The target is the tail terminator protein of Weaselvirus, or possibly one domain of it. Proteins of this family cap the tails of tailed phages.

Target sequence: MGLLSTARQDIKETLEQNGIKAVGYNEDNILAPVAIIVPDEMYILPPANKQKMNQLNVGISVLVVASRGLKDKHADELDDLIEKVVLLLDEFMDIDYVTGPGKVSIKSQDHLGAVIHVQYQIKIGGSN

The starting design was a nanobody of 112 residues, numbered here sequentially along the chain rather than by an antibody scheme.

Starting binder sequence: EVQLVESGGGLVQAGGSLRLSCVASGITSSSYEQAWYRQPPGNERDWVATIIYDVTIYADSVKGRFTVSRDNAKNTLYLQMNSLEPEDTATYYCWDYFNRIWGQGTLVTVSS

Structure prediction before any mutation:
Amino acid sequence: MGLLSTARQDIKETLEQNGIKAVGYNEDNILAPVAIIVPDEMYILPPANKQKMNQLNVGISVLVVASRGLKDKHADELDDLIEKVVLLLDEFMDIDYVTGPGKVSIKSQDHLGAVIHVQYQIKIGGSN
Amino acid sequence: EVQLVESGGGLVQAGGSLRLSCVASGITSSSYEQAWYRQPPGNERDWVATIIYDVTIYADSVKGRFTVSRDNAKNTLYLQMNSLEPEDTATYYCWDYFNRIWGQGTLVTVSS
């Protein structure tokens, strides 16, 4: 019950406990550098392992955004942010793939960003 | 069942423009994350651009030349490609993250 909400909260808490600002998409004043946890990640992917049909994979996208600007220092900042987020989330979620780095526009200002796709596995029907 | 169908590819001279479309069918709710990829002849499929809600992210190789947009009323994802170069020659695919599906692709050939 509320498995997607719990997973997003676990990501947010983990990142914040390690000095990474984490917010939901709907916030009006998003200030980079930041990790944006995509709201409404309510879809459930088919199980990755065909032999284990008693589990569901929940996909969550985390958009990491460096400080405003497109210079080398912002690219370095983004690389560090990606590495830190991936290493932190890999401890309790599966890293699916990373898209980017690329140019992101937030409120008409240019940033460098990337999308970190993670999976969270849920066992179905464990009433023992 | 969700299906993606790309269109708008063709032959264009360097410096020209094309607009690709990806029409989704069978989507009952908004798919929030969609992307364009391209596969140059004889090469791996490369990421081009992603849209998540109203946020867009572009690969460095296409920044300033390509624009992704989406019309949710038509369930259509677009890729506006300007200032095309021969290196943009590829089969272009749309990707829907939620449904984990690819379209069939549409071929873009840019002649020098």

No binding was ever measured: the structures, and the effects of every replacement, are a structure prediction model's output.

In the modelled complex, the nanobody lay across a strand-rich face of the target. From CDR1, binder Glu33 hydrogen-bonded to target Ser61 and His117. CDR2 supplied much of the nonpolar contact: Ile52 met target Val38 and Val115, Tyr53 met Tyr25, Val38 and Pro39, Val55 met Tyr25, and Ile57 met Gly102 and Val104. Asp54 hydrogen-bonded to target Tyr25, and the backbone of Tyr58 paired with that of target Lys103. Framework Trp47 covered Thr99, Gly100 and Gly102. In CDR3, Trp95 hydrogen-bonded to target Tyr97, binder Tyr97 lay on target Tyr97 and His117, Phe98 touched Tyr43, and Arg100 formed a salt bridge with Asp96.

Each variant below was compared with the best design so far, called the reference.

Variant 1: Ile52 to Asn, Asp54 to Arg

Both replacements were in CDR2. Ile52 filled a nonpolar spot against target Val38 and Val115, while Asp54 hydrogen-bonded to target Tyr25.

Variant Ile52 to Asn with Asp54 to Arg, scored against the target: a large predicted loss in affinity. The reference stayed as it was. The model found no reliable placement for either new side chain, so their contacts cannot be described. A likely reason is that polar Asn was a poor match for two valines, but the two effects were not separated.

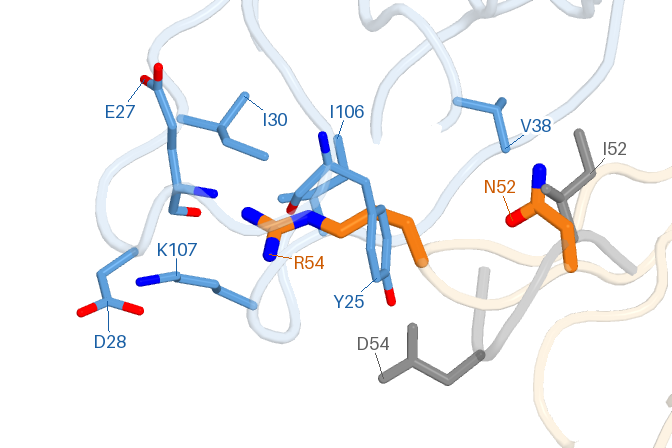
Ile52 to Asn and Asp54 to Arg, laid onto the earlier design's pose near target Tyr25, Val38 and Ile106, with old side chains gray, new ones orange and target residues blue. Dashes in these pictures mark polar contacts in a single prediction; the discussion ignores those that don't recur across predictions.

Variant 2: Asp54 to Met, Ile57 to Gln

CDR2 was changed again. Asp54 still held its hydrogen bond to target Tyr25, and Ile57 rested on Gly102 and Val104.

Mutant: Asp54 to Met, Ile57 to Gln; predicted classification: strongly affinity-reducing. The reference was kept. Neither new residue could be placed with confidence. Gln57 probably brought unwanted polarity to a nonpolar contact, though the share of each replacement is unknown.

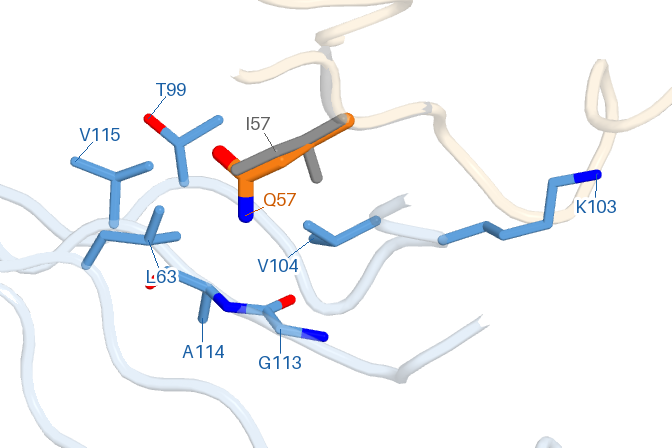
Ile57 to Gln, laid onto the earlier design's pose beside target Thr99, Lys103, Val104 and Val115.

Variant 3: Ile52 to Met, Asp54 to Phe

Here Ile52, on target Val38 and Val115, gave way to another nonpolar side chain, and Asp54, bonded to Tyr25, to an aromatic one.

Grafting this pair onto the reference was predicted to loosen its grip on the target, plainly though not drastically. The reference did not change. Met52 kept Val115 but lost Val38, and Phe54 made only marginal contact with Tyr25 and Ser105. Nearby, Tyr53 lost Val38 and its hydrogen bond to the backbone of Pro39. Val55 moved from Tyr25 to Leu63, and binder Tyr32 reached Tyr43. One plausible factor is that the side chain of Phe cannot replace the hydrogen bond made by Asp54.

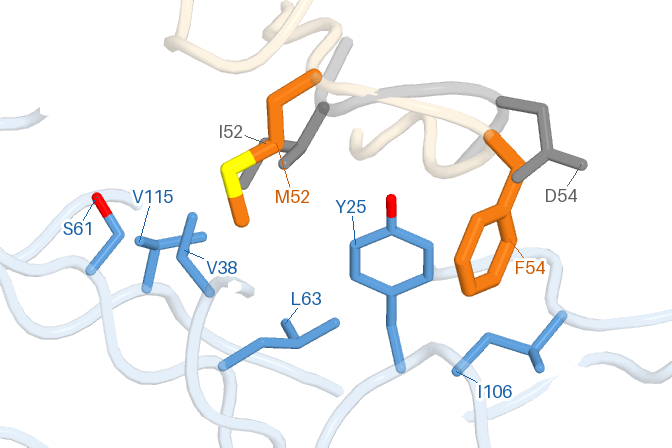
Ile52 to Met and Asp54 to Phe, near target Tyr25, Val38, Leu63 and Val115.

Variant 4: Tyr97 to Arg, Phe98 to Trp

These neighbors sat in CDR3. Binder Tyr97 lay on target Tyr97 and His117, and Phe98 touched target Tyr43.

Variant Tyr97 to Arg with Phe98 to Trp, scored against the target: a predicted loss in affinity. The reference was retained. Locally, contacts increased: Arg97 kept both aromatic neighbors and added a salt bridge with Asp96, while Trp98 covered Met42 and Tyr43. Elsewhere, Tyr53 lost Val38 and Pro39, including its hydrogen bond to the Pro39 backbone, while Val55 gained Leu63. The new charge pair may not have repaid those losses, particularly as Arg100 already served Asp96.

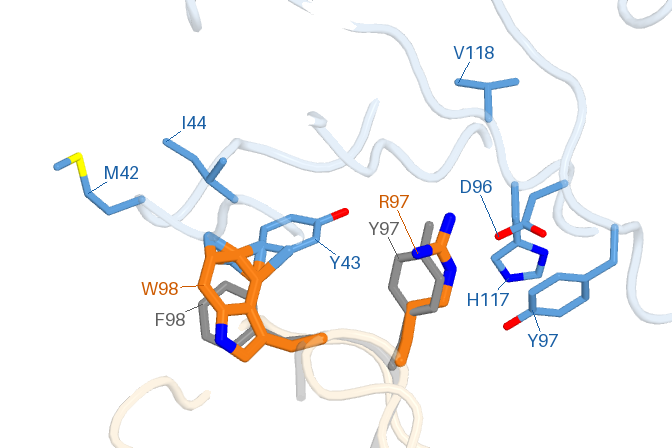
Tyr97 to Arg and Phe98 to Trp, near target Met42, Tyr43, Asp96 and Tyr97.

Variant 5: Asp54 to Trp, Tyr97 to Asp

One replacement was in CDR2 and the other in CDR3. Asp54 hydrogen-bonded to target Tyr25; binder Tyr97 lay on target Tyr97 and His117.

Mutant: Asp54 to Trp, Tyr97 to Asp; predicted classification: strongly affinity-reducing. The reference remained in place. No dependable position emerged for either residue. An acidic side chain at 97 may have been unwelcome near the target's own Asp96, but bulky Trp54 could equally have contributed.

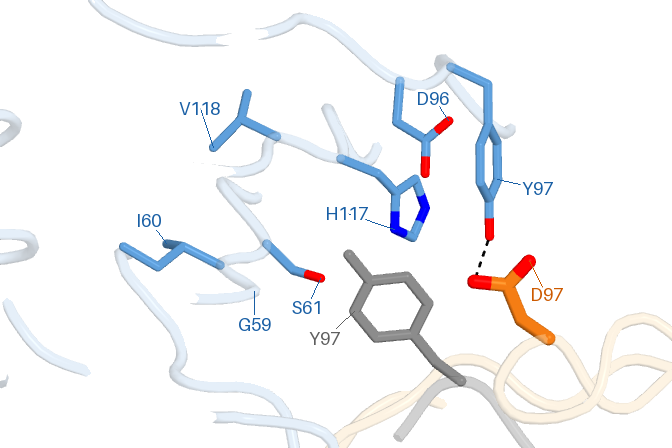
Tyr97 to Asp, near target Ser61, Asp96, Tyr97 and His117.

Variant 6: Val55 to Phe, Asn99 to Tyr

Val55, in CDR2, touched only target Tyr25. Asn99, in CDR3, had no steady contact with the target.

Grafting this pair onto the reference was predicted to improve its grip on the target, and the variant became the new reference. Phe55 settled among Ile30, Ile36, Leu63 and Ile106, whereas Tyr99 still made no steady contact. Tyr32 gained Glu41, and Ile57 gained Gly113 and Ala114. Against this, Ile52 lost Val115, and Tyr53 lost Val38 and its bond to the Pro39 backbone. The larger nonpolar surface of Phe probably suited this greasy patch, although Tyr99 was never tested alone.

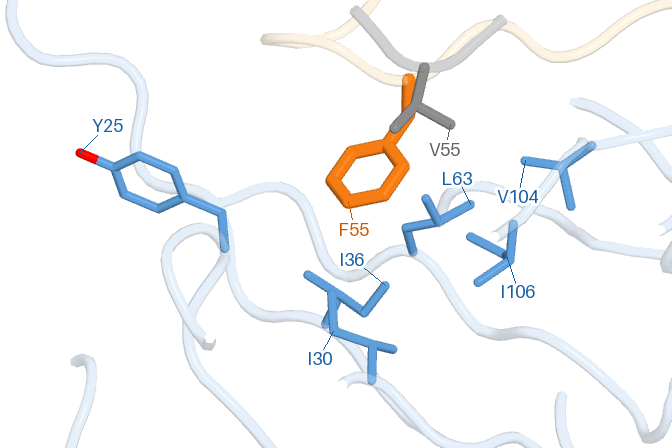
Val55 to Phe, among target Ile30, Ile36, Leu63 and Ile106.

Variant 7: Ile57 to Lys, Ala59 to Leu

In the new reference, Ile57 lay on target Gly102, Gly113 and Ala114. Ala59, also in CDR2, grazed Pro101.

Variant Ile57 to Lys with Ala59 to Leu, scored against the target: a large predicted loss in affinity. The reference was unchanged. The binder shifted. Lys57 met Gly100 and hydrogen-bonded to the backbone of Pro101, while Leu59 had no steady contact. Phe55 gained Pro101 and Gly102, and Ile52 regained Val115, but Trp47 lost Thr99 and Gly100, and Tyr32 lost Glu41. A charged side chain was probably ill suited to the nonpolar setting of Ile57.

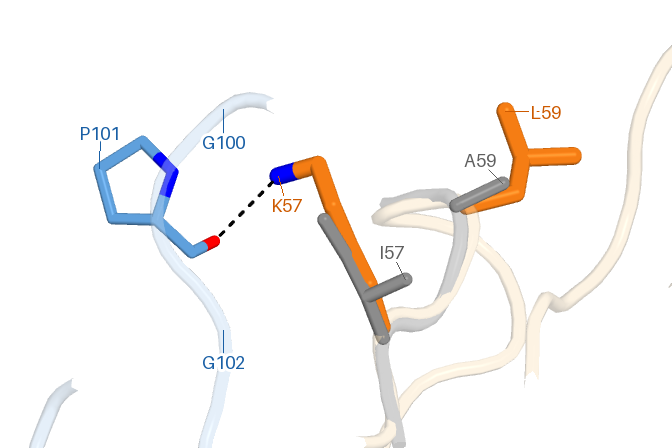
Ile57 to Lys and Ala59 to Leu, with the old binder laid onto the new pose beside target Gly100, Pro101 and Gly102.

Variant 8: Glu33 to Ile, Thr56 to Pro

Glu33, in CDR1, hydrogen-bonded to target Ser61 and His117 and lay against the latter. Thr56, in CDR2, had only fleeting contact with Lys103, Val104 and Ser105.

Mutant: Glu33 to Ile, Thr56 to Pro; predicted classification: strongly affinity-reducing. The reference stood. The model gave no trustworthy pose for the new residues. Ile cannot make the side-chain hydrogen bonds that Glu33 made, which may explain much of the loss, though Pro56 cannot be excluded.

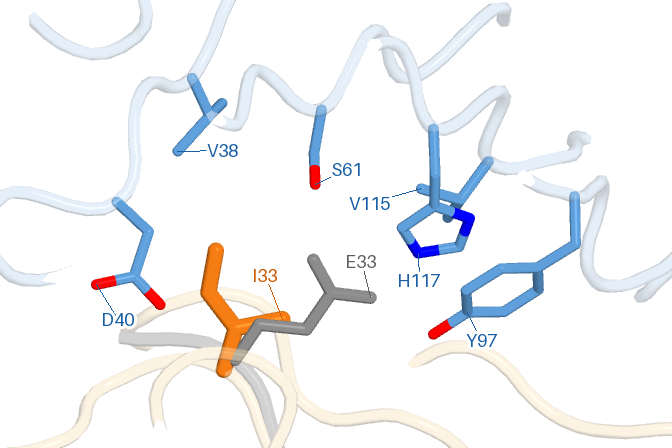
Glu33 to Ile, laid onto the earlier design's pose near target Ser61, Tyr97 and His117.

Variant 9: Ser29 to Asn, Ala59 to Val

Ser29, in CDR1, touched target Met42, and Ala59 only skimmed Pro101.

Grafting this pair onto the reference was predicted to leave its grip on the target about the same, so the reference was not replaced. Neither Asn29 nor Val59 made steady contact, and Ile57 lost Ala114. The contacts given up were apparently worth little.

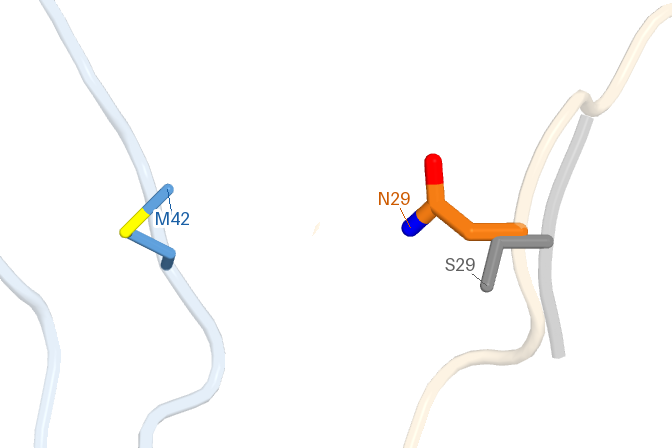
Ser29 to Asn, beside target Met42.

Variant 10: Phe55 to Arg, Trp95 to Phe

Phe55 occupied the patch formed by target Ile30, Ile36, Leu63 and Ile106. Trp95, in CDR3, hydrogen-bonded to target Tyr97.

Variant Phe55 to Arg with Trp95 to Phe, scored against the target: a large predicted loss in affinity. The reference carried on. Arg55 kept Ile36 and Leu63 but lost Ile30 and Ile106, and Phe95 had only slight contact with Tyr97. Placing a positive charge in a nonpolar patch was a likely cost, as was the missing Trp95 hydrogen bond; the two cannot be ranked.

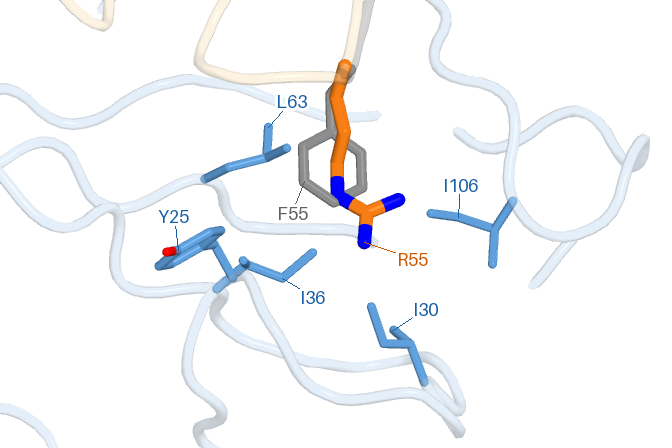
Phe55 to Arg, near target Ile30, Ile36, Leu63 and Ile106.

Variant 11: Tyr53 to Ala, Phe98 to Lys

Tyr53, in CDR2, lay on target Tyr25. Phe98, in CDR3, covered Asp40, Met42 and Tyr43.

Mutant: Tyr53 to Ala, Phe98 to Lys; predicted classification: affinity-enhancing. This variant became the reference. Ala53 touched Tyr25 and Val38, and Lys98 lay along Asp40 and Glu41. Binder Tyr97 gained Asp40, while Ile57 lost Ala114. The positive charge of Lys98 probably suited its two acidic neighbors, but the contribution of Ala53 was not isolated.

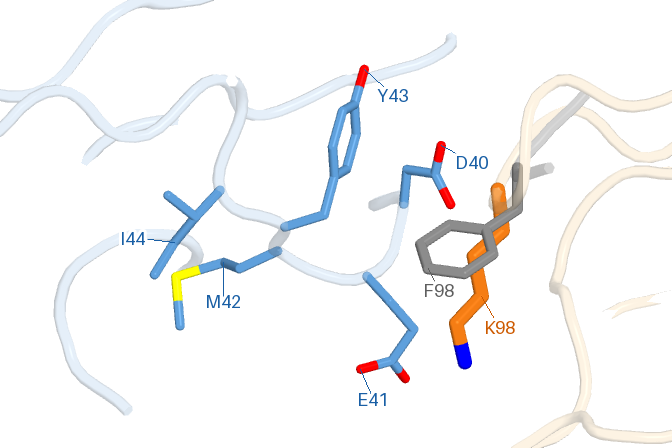
Phe98 to Lys, near target Asp40, Glu41, Met42 and Tyr43.

Variant 12: Ser29 to Lys, Phe55 to Met

Ser29 now had no steady contact, while Phe55 still sat among target Ile30, Ile36, Leu63 and Ile106.

Grafting this pair onto the reference was predicted to loosen its grip on the target, and the reference was kept. Lys29 found no steady partner. Met55 retained Ile36 and Leu63 but not Ile30 or Ile106. Lys98 gained a salt bridge with Glu41, which evidently did not compensate. Met is nonpolar but lacks an aromatic ring, so it probably filled the patch less well.

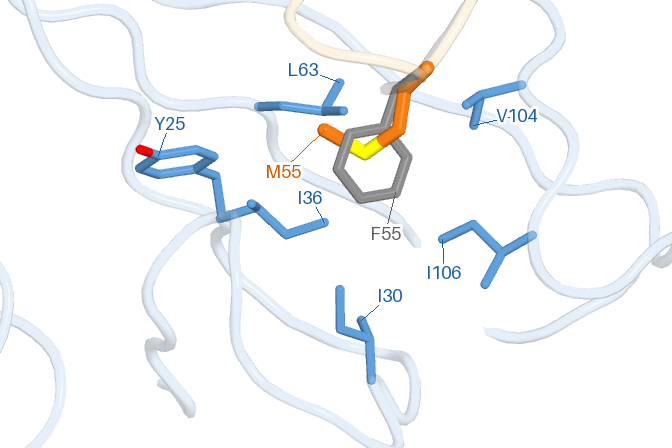
Phe55 to Met, among target Ile30, Ile36, Leu63 and Ile106.

Variant 13: Ile52 to Ala, Ile57 to Tyr

Ile52 lay on target Val38. Ile57 lay on Gly102, Val104 and Gly113.

Variant Ile52 to Ala with Ile57 to Tyr, scored against the target: a large predicted loss in affinity. The reference held. Neither new side chain could be located reliably. Ala52 offered less nonpolar surface and Tyr57 more bulk; either change might have been responsible.

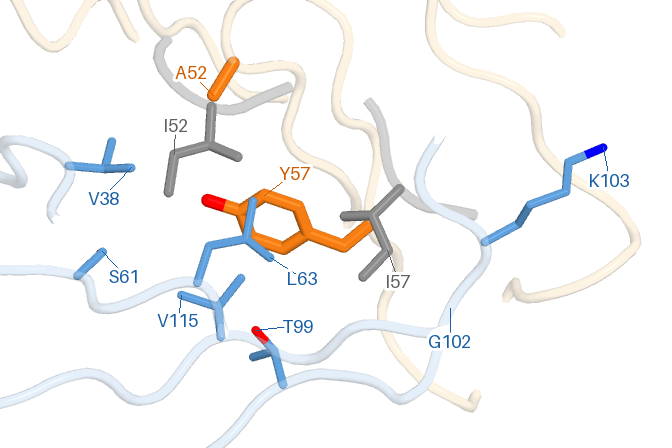
Ile52 to Ala and Ile57 to Tyr, near target Val38, Leu63, Gly102 and Val115.

Variant 14: Phe55 to Ile, Arg100 to Tyr

Phe55 kept its four nonpolar neighbors. Arg100, in CDR3, formed a salt bridge with target Asp96 and a hydrogen bond to Tyr43.

Mutant: Phe55 to Ile, Arg100 to Tyr; predicted classification: affinity-reducing. The reference was not displaced. Ile55 touched only Tyr25 and Leu63. Tyr100 hydrogen-bonded to Asp96 and lay against it, but lost Tyr43. Binder Asp60 gained a salt bridge with target Lys103. The smaller side chain at 55 and the lost charge pair at 100 are both plausible causes.

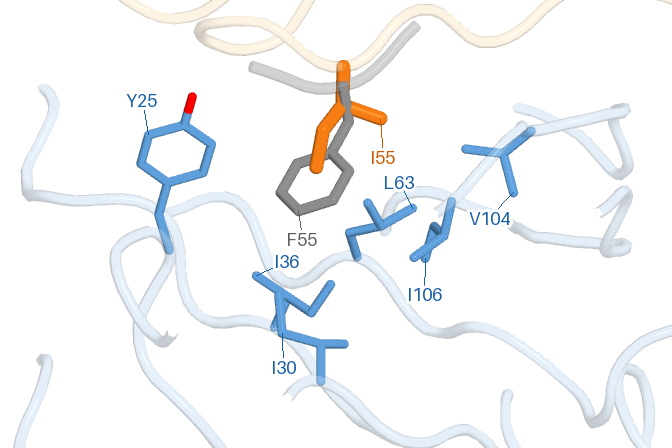
Phe55 to Ile, near target Tyr25, Ile30, Ile36 and Leu63.

Variant 15: Tyr32 to Leu, Tyr97 to Asn

Tyr32, in CDR1, lay on target Tyr25, Val38 and Pro39 and hydrogen-bonded to Tyr25. Binder Tyr97 met Asp40, Tyr97 and His117.

Grafting this pair onto the reference was predicted to improve its grip on the target, and the variant became the reference. Leu32 kept all three neighbors without the hydrogen bond. Asn97 gave up its contacts with Asp40 and His117 but hydrogen-bonded to Ser61 and Tyr97. A small, uncharged polar group probably suited those partners, though the two replacements were not separated.

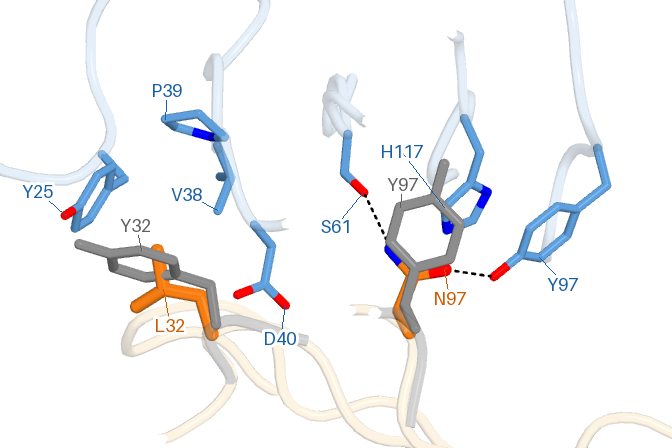
Tyr32 to Leu and Tyr97 to Asn, near target Tyr25, Val38, Ser61 and Tyr97.

Variant 16: Phe55 to Tyr, Tyr58 to Gln

Phe55 filled the patch of Ile30, Ile36, Leu63 and Ile106. Tyr58, in CDR2, paired with target Lys103 backbone to backbone.

Variant Phe55 to Tyr with Tyr58 to Gln, scored against the target: no clear predicted change in affinity. The reference was retained. Tyr55 kept all four neighbors. Gln58 kept the backbone pairing and also lay against Lys103, while Ile57 gained Ala114. The preserved contacts fit the neutral result.

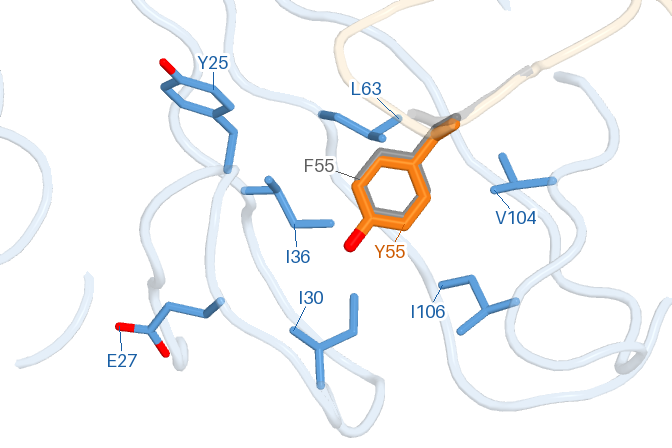
Phe55 to Tyr, among target Ile30, Ile36, Leu63 and Ile106.

The final design

The best design overall was the reference set by variant 15, carrying Leu32, Ala53, Phe55, Asn97, Lys98 and Tyr99. Its predicted improvement over the starting design was large, and its modelled interface was confident.

Final binder sequence: EVQLVESGGGLVQAGGSLRLSCVASGITSSSLEQAWYRQPPGNERDWVATIIADFTIYADSVKGRFTVSRDNAKNTLYLQMNSLEPEDTATYYCWDNKYRIWGQGTLVTVSS

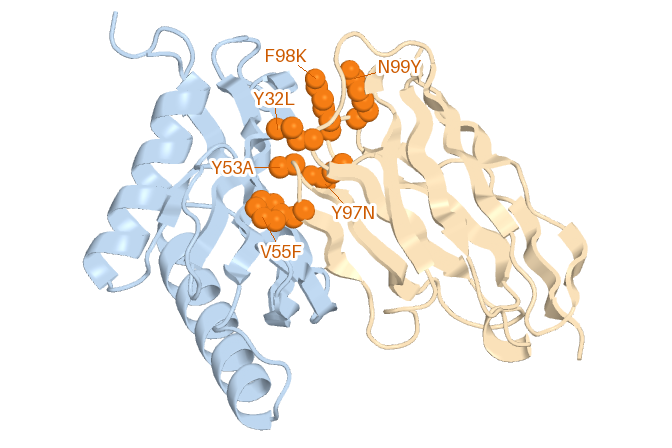
The whole final complex, with the target pale blue, the binder pale orange and the side chains that differ from the start shown as orange spheres.

What this target wants from a binder

The predictions favor an aromatic side chain at binder position 55, over target Ile30, Ile36, Leu63 and Ile106. Phe and Tyr did about equally well there, while Arg, Met and Ile accompanied losses. Ile52 and Ile57 are best left alone: every replacement tried at either, whether polar, charged, smaller or larger, came with a loss, always alongside a second change.

Around this nonpolar core, the target calls for matched polar partners. Glu33 faces Ser61 and His117, Trp95 bonds to Tyr97, and Arg100 pairs with Asp96; their replacements all accompanied losses, again never alone. Position 97 favored neutral Asn over Arg or Asp, and position 98 favored Lys, beside acidic Asp40 and Glu41, over Trp. Leu32 and Ala53 were compatible with gains, but their own effects are unproven.

Asp54 is also safest kept, since Arg, Met, Phe and Trp all appeared in weaker variants, even though its early hydrogen bond is absent from the final interface. Positions 29 and 59 offer little: Asn and Val there changed almost nothing. The main things to avoid are charge in the nonpolar patches, acidic groups near Asp96, and trading an established contact for a new one elsewhere.